Scientist: The target is a bacterial D-mannonate oxidoreductase, possibly a single domain of it, and the binder is an antibody Fv.

The target sequence is: MACHEQVLANFGPCDILINGAGGNHPSATTDKEYYEPGDLDAATKSFFDLDETGVASVFNLNFMGILIPTQAFARDMVAREGCNILNISSMNAYTPLTKIPAYSGAKSAVSNFTQWLAVHFSRVGIRVNAIAPGFFSGKQNAALLWNPDGTPTARTKKILAATPMGRFGQAEELLGTLLFLLNNEAASFVTGVVIPVDGGFSAYSGV

The starting binder is: VH: QVQLQQSGTELKKPGASVKISCKATGYDVTFRFTEWIKQRPGHGLEWIGEIYLKGGFLNYNENFKGKATFTANTSSNTVYMQLSSLTSEDSAVYYCARLSPGIGFEYWGQGTLVTVSA VL: DIVMTQSQKFMSTSVGDRVSVTCKASQNVEDDLAWYQEKPGQSPKTLIYSASSRASGVPDRFTGSASGTDFTLTITNVQSEDLAEYFCQQYGSSPLTFGGGTKLEIK

Predicted starting complex, target first:
């Protein structure tokens, strides 16, 4: 809300809102992919050790971090033509990753919320869509994907094997899909979609 | 069927270098991690490092940085390991293996014996 | 570096017996643990992956189990062809590391 007031005062109303806030939290992350006998008594953080405040913070960052800016800025969009909202979901909304139930759940909520907003704003000319990025270069997920020395973890090797293109995306490879969805002429009948940009990850069963 | 065929036995003098080949059949080396392993009698198995061509990953065990260098020829579906500045401690059997995610080293080459003697 | 310790370097058993080979990781490796069999004159062969899953073609008399950082390869109804050296290996964190090996001798 305070950020919205500063934007209006300095720059005027927005035609395009891109909601890209997101992240995970270590206290909402398990140490292992699988629960095993004895994990209740071990120093290992299991599902039963997930911190309620940490889980709530992940939902707050990922879901409320879209809802609140949308409330603030869409207020100016409903009376205008050609406005557009784009949300950054995740391929985790389609296929949850092990260890991160809160993040996966929150991103699934973002994808569903995109659909709800698209219907809600459909009569006032606001299109609402999302992209669902897979795994991209730039070490944004260092704690999950990379050892401290910068080498790939076993988890990263699993992700690459499950990605039919066999590589990470480059940040520039999001732009084509993003620009298509934002283009009112090209995408005039496109609203409420969540488009994966993930090198085939969400389409692949392993065979 | 998946197979890894390594080059044959090498006899080298100290200070020389050697290049071991690992030719894959039944899959494309570009899309798989290839692992290299050293085995000396009495010293067990030691991981040298790995290469993943599509992603551009080259990972060396710290103990082998400067000693081992990985390269590949994708047109022949072959990965190479070069060992430089050979000493008697480099006398070993060297294996290549394919990492299969979630399975570990599922396929192993037959091994290449390298002997370093004056 | 994660140290993989196989405290028994040699074990002797008889055909038909049950034997357990142990391996301890110095820190949590989750289930990123494999067991390899190396028979005399042959390259290593994967027996167990993901701590407890049998590789293709491996008899069901080979089982893997885990409790925390303690890993066990159990061979029931030992056969004469089980004469081999057995290695555990973690593949969760670089550098990938092997246990020192356990030689199984058949009386």

What is the site like?

Colleague: It combines a helical stretch, including Lys157, Lys158 and Leu160, with loops bearing charged and hydrophobic side chains. Numbering runs sequentially along each chain, with no antibody scheme. Every structure and binding effect here is computed, not measured.

Scientist: The first swap is heavy p.Leu99Lys, in CDR-H3. The starting binder has no reliable placement, so the leucine has no known partners. Is binding preserved?

Colleague: No, predicted binding is reduced. The placement stays uncertain, so contacts can't explain why.

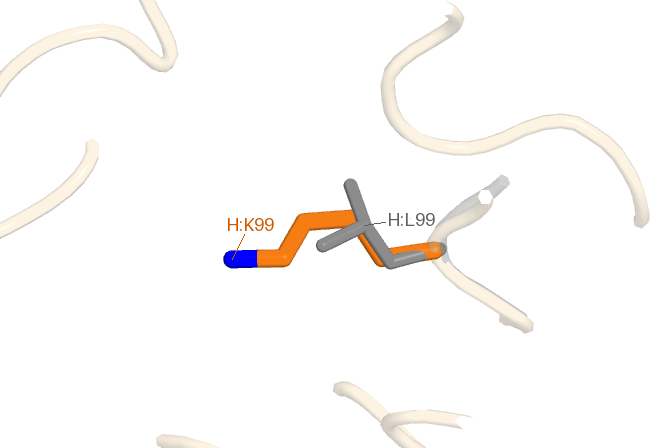
Heavy p.Leu99Lys, old binder overlaid on the new pose, with the old side chain gray, the new one orange, and no target residue (blue elsewhere) near enough to draw. Only one of the repeated predictions is pictured each time, with dashes for its possible hydrogen bonds; the text counts only contacts that most of the models share.

Scientist: Imagine the starting binder with only heavy p.Phe33Tyr, in CDR-H1, again without known partners. How would affinity compare?

Colleague: Predicted affinity is lower. The swap adds just a hydroxyl, but the pose is too uncertain to reveal its role.

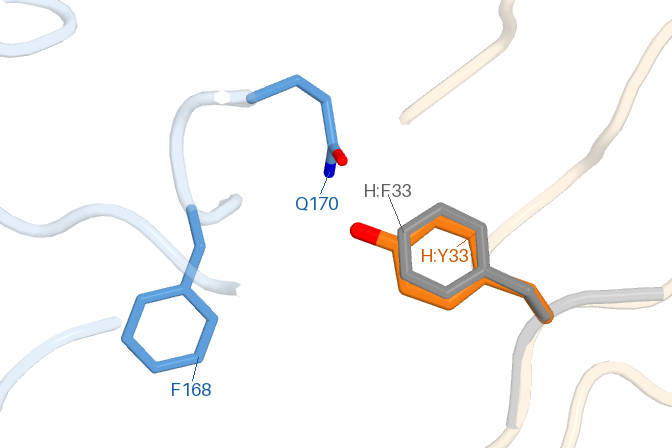
Heavy p.Phe33Tyr, old binder overlaid on the new pose, with target Phe168 and Gln170.

Scientist: Light Ala51, in CDR-L2, has no established contacts either. Is binding better after light p.Ala51Val?

Colleague: Better, yes, in the prediction, and this becomes the running best. The binder now has a defined pose, though the valine makes no consistent target contact. Its branched side chain may steady the loop.

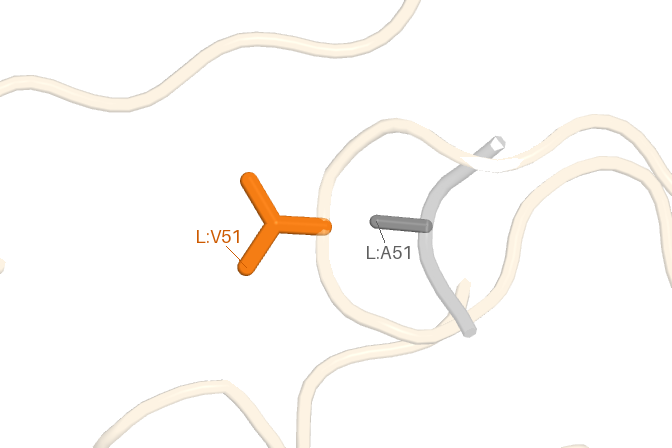
Light p.Ala51Val, with no target residue near enough to draw.

Scientist: Heavy Phe57, in CDR-H2, rests on target Trp146 and Leu160, while light Ser93, in CDR-L3, grazes target Asn147. Does heavy p.Phe57Glu/light p.Ser93Asp leave binding unchanged?

Colleague: No, predicted binding drops sharply, and the pose becomes unreliable. A carboxylate probably suits that hydrophobic patch poorly, but either swap could be responsible.

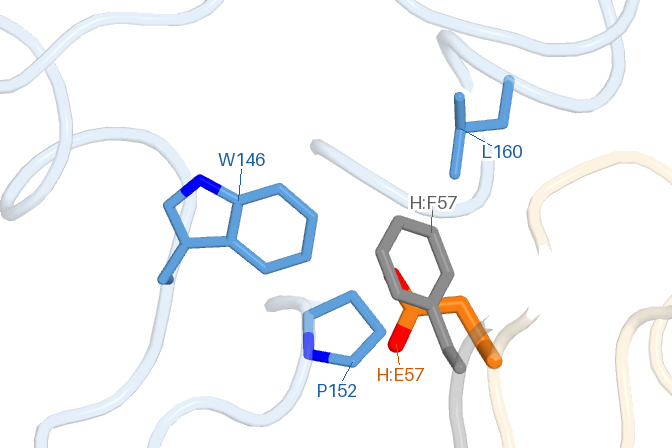
Heavy p.Phe57Glu with target Trp146, Pro152 and Leu160.

Scientist: Light Ser94, in CDR-L3, lies against target Thr151. Does light p.Ser94Val bring stronger binding than the running best?

Colleague: No, modelled binding weakens greatly, again leaving no dependable pose. The spot may need serine's small size or its hydroxyl.

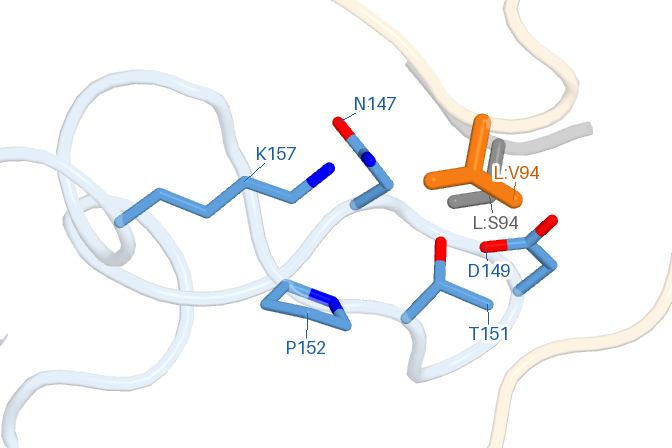
Light p.Ser94Val with target Asn147, Asp149, Thr151, Pro152 and Lys157.

Scientist: Light Asp31, in CDR-L1, touches and forms a salt bridge with target Lys32, but also sits near target Glu36. Is binding preserved with light p.Asp31Asn?

Colleague: Preserved and improved, as predicted, so the swap stays. The asparagine contacts target Lys32 and Tyr34 and hydrogen-bonds to the backbone of Glu33 and Tyr34. Light Asp32 also gains a salt bridge to target Lys158. A neutral amide can donate hydrogen bonds and escapes repulsion from Glu36, which likely outweighs the lost bridge.

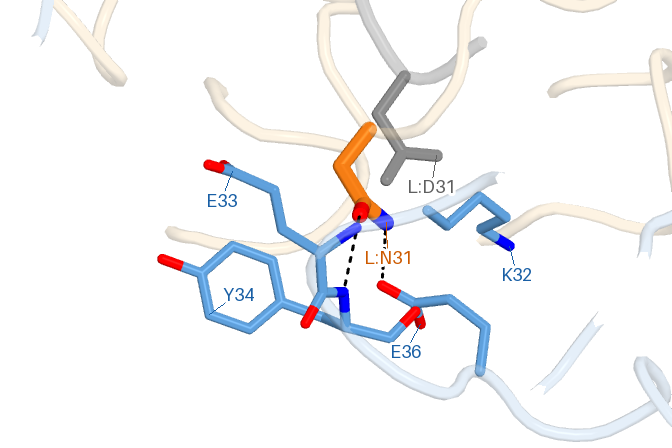
Light p.Asp31Asn with target Lys32, Glu33, Tyr34 and Glu36.

Scientist: Heavy Pro101, in CDR-H3, sits against target Lys157, Lys158 and Ala161. Imagine the running best with only heavy p.Pro101Gln. How would affinity compare?

Colleague: Predicted affinity is comparable, so proline stays. The glutamine only brushes Lys158 and Ala161, while light Val51 reaches target Glu36. Proline's snug fit against the helix seems dispensable.

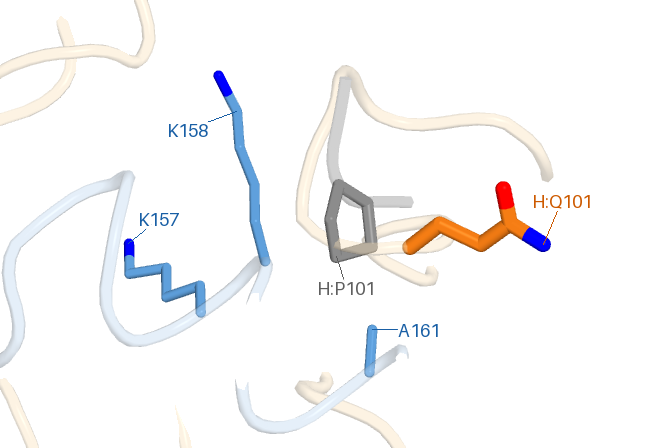
Heavy p.Pro101Gln with target Lys157, Lys158 and Ala161.

Scientist: Heavy Tyr52, in CDR-H2, contacts target Leu160 and Gly166 and hydrogen-bonds to the Gly166 backbone. Is binding better after heavy p.Tyr52Gly?

Colleague: It's predicted to be far worse, and the placement turns uncertain. Glycine offers neither ring nor hydroxyl and may loosen the loop, so the tyrosine is probably an anchor.

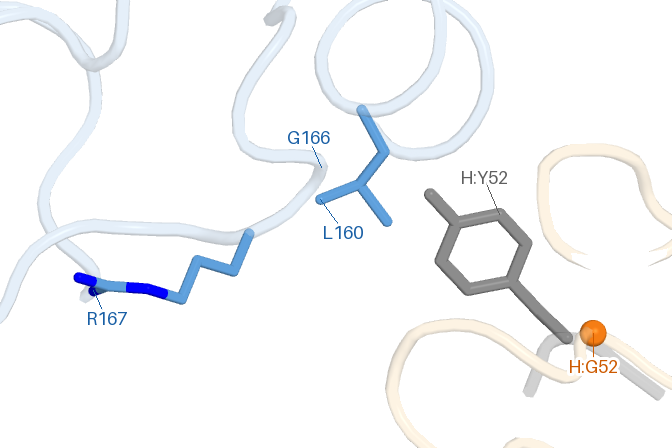
Heavy p.Tyr52Gly with target Leu160, Gly166 and Arg167.

Scientist: Heavy Gly55, also in CDR-H2, has no lasting target contact. Does heavy p.Gly55Met leave binding unchanged?

Colleague: No, computed binding goes up, making this the running best. The methionine settles against target Leu160, Arg167 and Phe168. Heavy Phe57 loses Leu160, and light Val51 meets target Glu36. A flexible, nonpolar side chain likely covers hydrophobic surface that glycine leaves open.

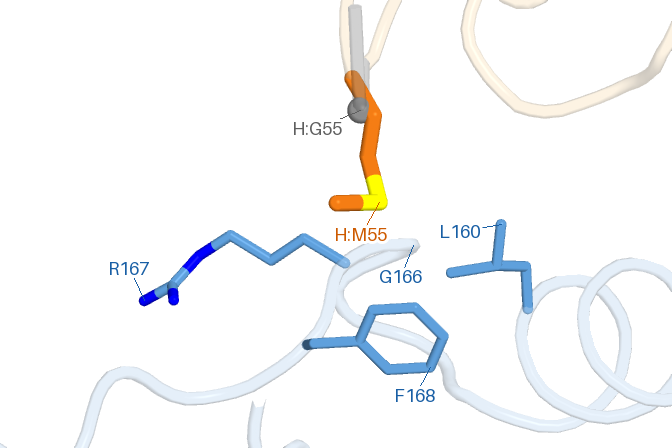
Heavy p.Gly55Met with target Leu160, Gly166, Arg167 and Phe168.

Scientist: Heavy Phe31, in CDR-H1, leans on target Met165 and Gly166. Does heavy p.Phe31Met bring stronger binding?

Colleague: No, predicted binding matches the running best, which stands. The methionine keeps those partners, although light Ser52 loses a hydrogen bond to target Glu36. An aromatic ring seems unnecessary here.

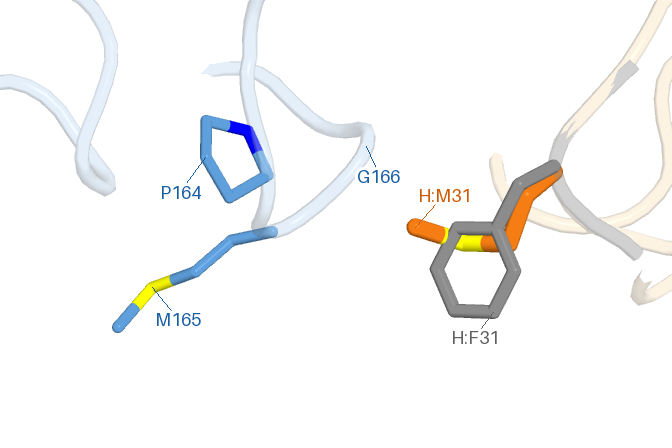
Heavy p.Phe31Met with target Pro164, Met165 and Gly166.

Scientist: Heavy Phe57 now contacts target Trp146 and Pro152, while heavy Ile103, in CDR-H3, has no regular partner. Is binding preserved with heavy p.Phe57Ile/p.Ile103Leu?

Colleague: It's predicted to improve, and both swaps carry forward. Ile57 keeps the same partners, and Leu103 still has none. Heavy Glu50 gains contact with target Lys157, heavy Lys54 with Arg167, and heavy Met55 with Trp146. Meanwhile heavy Phe31 loses target Gly166, and heavy Pro101 loses Lys157 and Lys158. A smaller hydrophobic residue may let CDR-H2 sit closer, but neither swap can be credited alone.

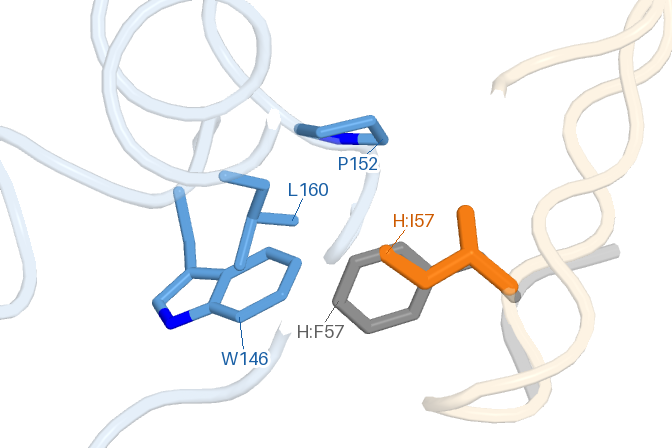
Heavy p.Phe57Ile with target Trp146, Pro152 and Leu160.

Scientist: Heavy Pro101 now just skims target Ala161. Imagine adding only heavy p.Pro101Arg. How would affinity compare?

Colleague: Modelled affinity is roughly unchanged, so the swap isn't kept. The arginine reaches target Ala161, Ala162 and Tyr204. Those contacts may only repay the cost of ordering a long side chain.

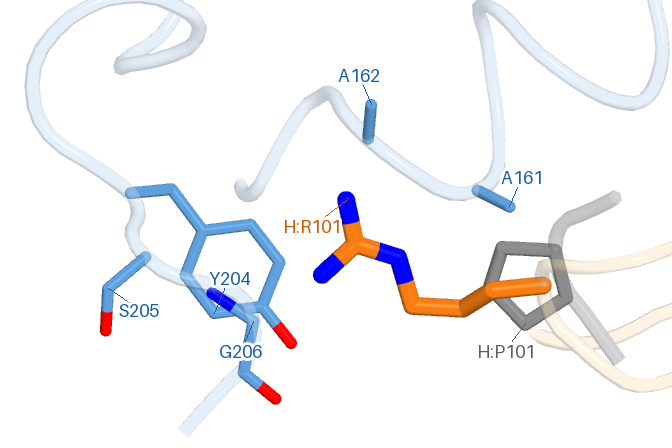
Heavy p.Pro101Arg with target Ala161, Ala162, Tyr204, Ser205 and Gly206.

Scientist: Pair that swap with one at heavy Asp28, a CDR-H1 residue without stable target contact. Is binding better after heavy p.Asp28Asn/p.Pro101Arg?

Colleague: Not better; the prediction is about level, and neither stays. Asn28 finds no partner, and Arg101 touches target Ala161, Tyr204 and Gly206. Heavy Lys54 comes near the similarly charged target Arg167. Position 101 again looks tolerant.

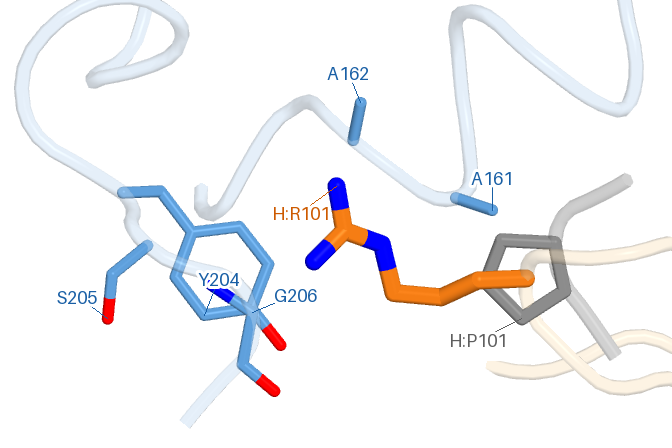
Heavy p.Pro101Arg, from the paired design, with target Ala161, Ala162, Tyr204, Ser205 and Gly206.

Scientist: Heavy Lys54, in CDR-H2, lies along target Gly166 and Arg167, while heavy Phe105, in CDR-H3, makes no consistent contact. Does heavy p.Lys54Arg/p.Phe105Leu leave binding unchanged?

Colleague: Yes, essentially unchanged in the prediction, so the running best holds. Arg54 keeps those partners and hydrogen-bonds to the target Met165 backbone, but its charge sits near Arg167. Leu105 finds no partner. Heavy Phe31 regains target Gly166, while heavy Glu50 loses its packing against Lys157. Gains and losses may cancel.

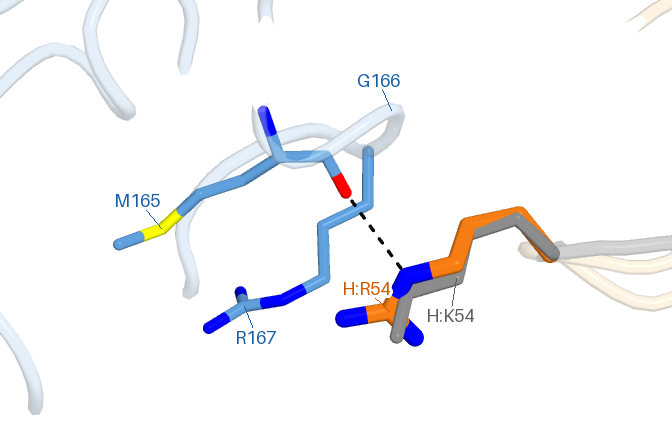
Heavy p.Lys54Arg with target Met165, Gly166 and Arg167.

Scientist: Heavy Gly104, in CDR-H3, doesn't reliably touch the target. Does heavy p.Gly104Asn bring stronger binding?

Colleague: No, expected binding matches the running best, and glycine stays. The asparagine doesn't engage the target either, which probably explains it.

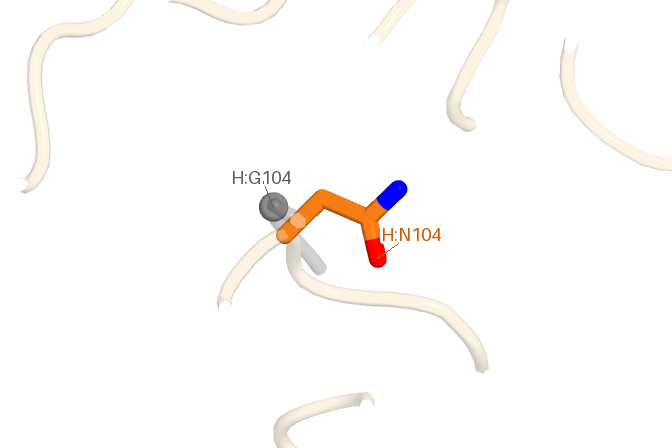
Heavy p.Gly104Asn, with no target residue near enough to draw.

Scientist: Which design is best overall?

Colleague: The one carrying light p.Asp31Asn/p.Ala51Val and heavy p.Gly55Met/p.Phe57Ile/p.Ile103Leu. It is predicted to bind far better than the start, with a confidently modelled interface.

Its sequence is: VH: QVQLQQSGTELKKPGASVKISCKATGYDVTFRFTEWIKQRPGHGLEWIGEIYLKMGILNYNENFKGKATFTANTSSNTVYMQLSSLTSEDSAVYYCARLSPGLGFEYWGQGTLVTVSA VL: DIVMTQSQKFMSTSVGDRVSVTCKASQNVENDLAWYQEKPGQSPKTLIYSVSSRASGVPDRFTGSASGTDFTLTITNVQSEDLAEYFCQQYGSSPLTFGGGTKLEIK

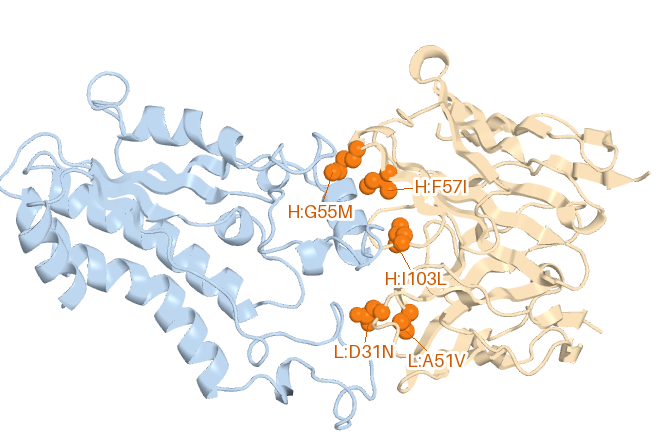
The final complex, with the target pale blue, the binder pale orange, and side chains that differ from the start as orange spheres.

Scientist: So what does this target want from a binder?

Colleague: The predictions favor hydrophobic cover from CDR-H2. Heavy Tyr52 supplies a ring against target Leu160 and a hydrogen bond to the Gly166 backbone. Flexible heavy Met55 and compact heavy Ile57 cover the surface around target Trp146, Pro152, Leu160 and Phe168. Heavy Phe33 and Leu99 flank target Lys157, and heavy position 31 accepts phenylalanine or methionine against target Met165.

Acidic residues meet the target's lysines: heavy Glu50 pairs with Lys157, light Asp32 with Lys158, and light Glu30 with Lys99. Beside target Glu33 and Glu36, however, a neutral amide is favored at light 31. Valine is preferred to alanine at light 51, and serine to valine at light 94.

The predictions argue against removing the heavy Tyr52 side chain or introducing acids at heavy 57 and light 93 together. Lysine at heavy 99 and tyrosine at heavy 33 are also disfavored, though only in a binder with an uncertain pose. Extra contacts at heavy 101 bring no predicted gain.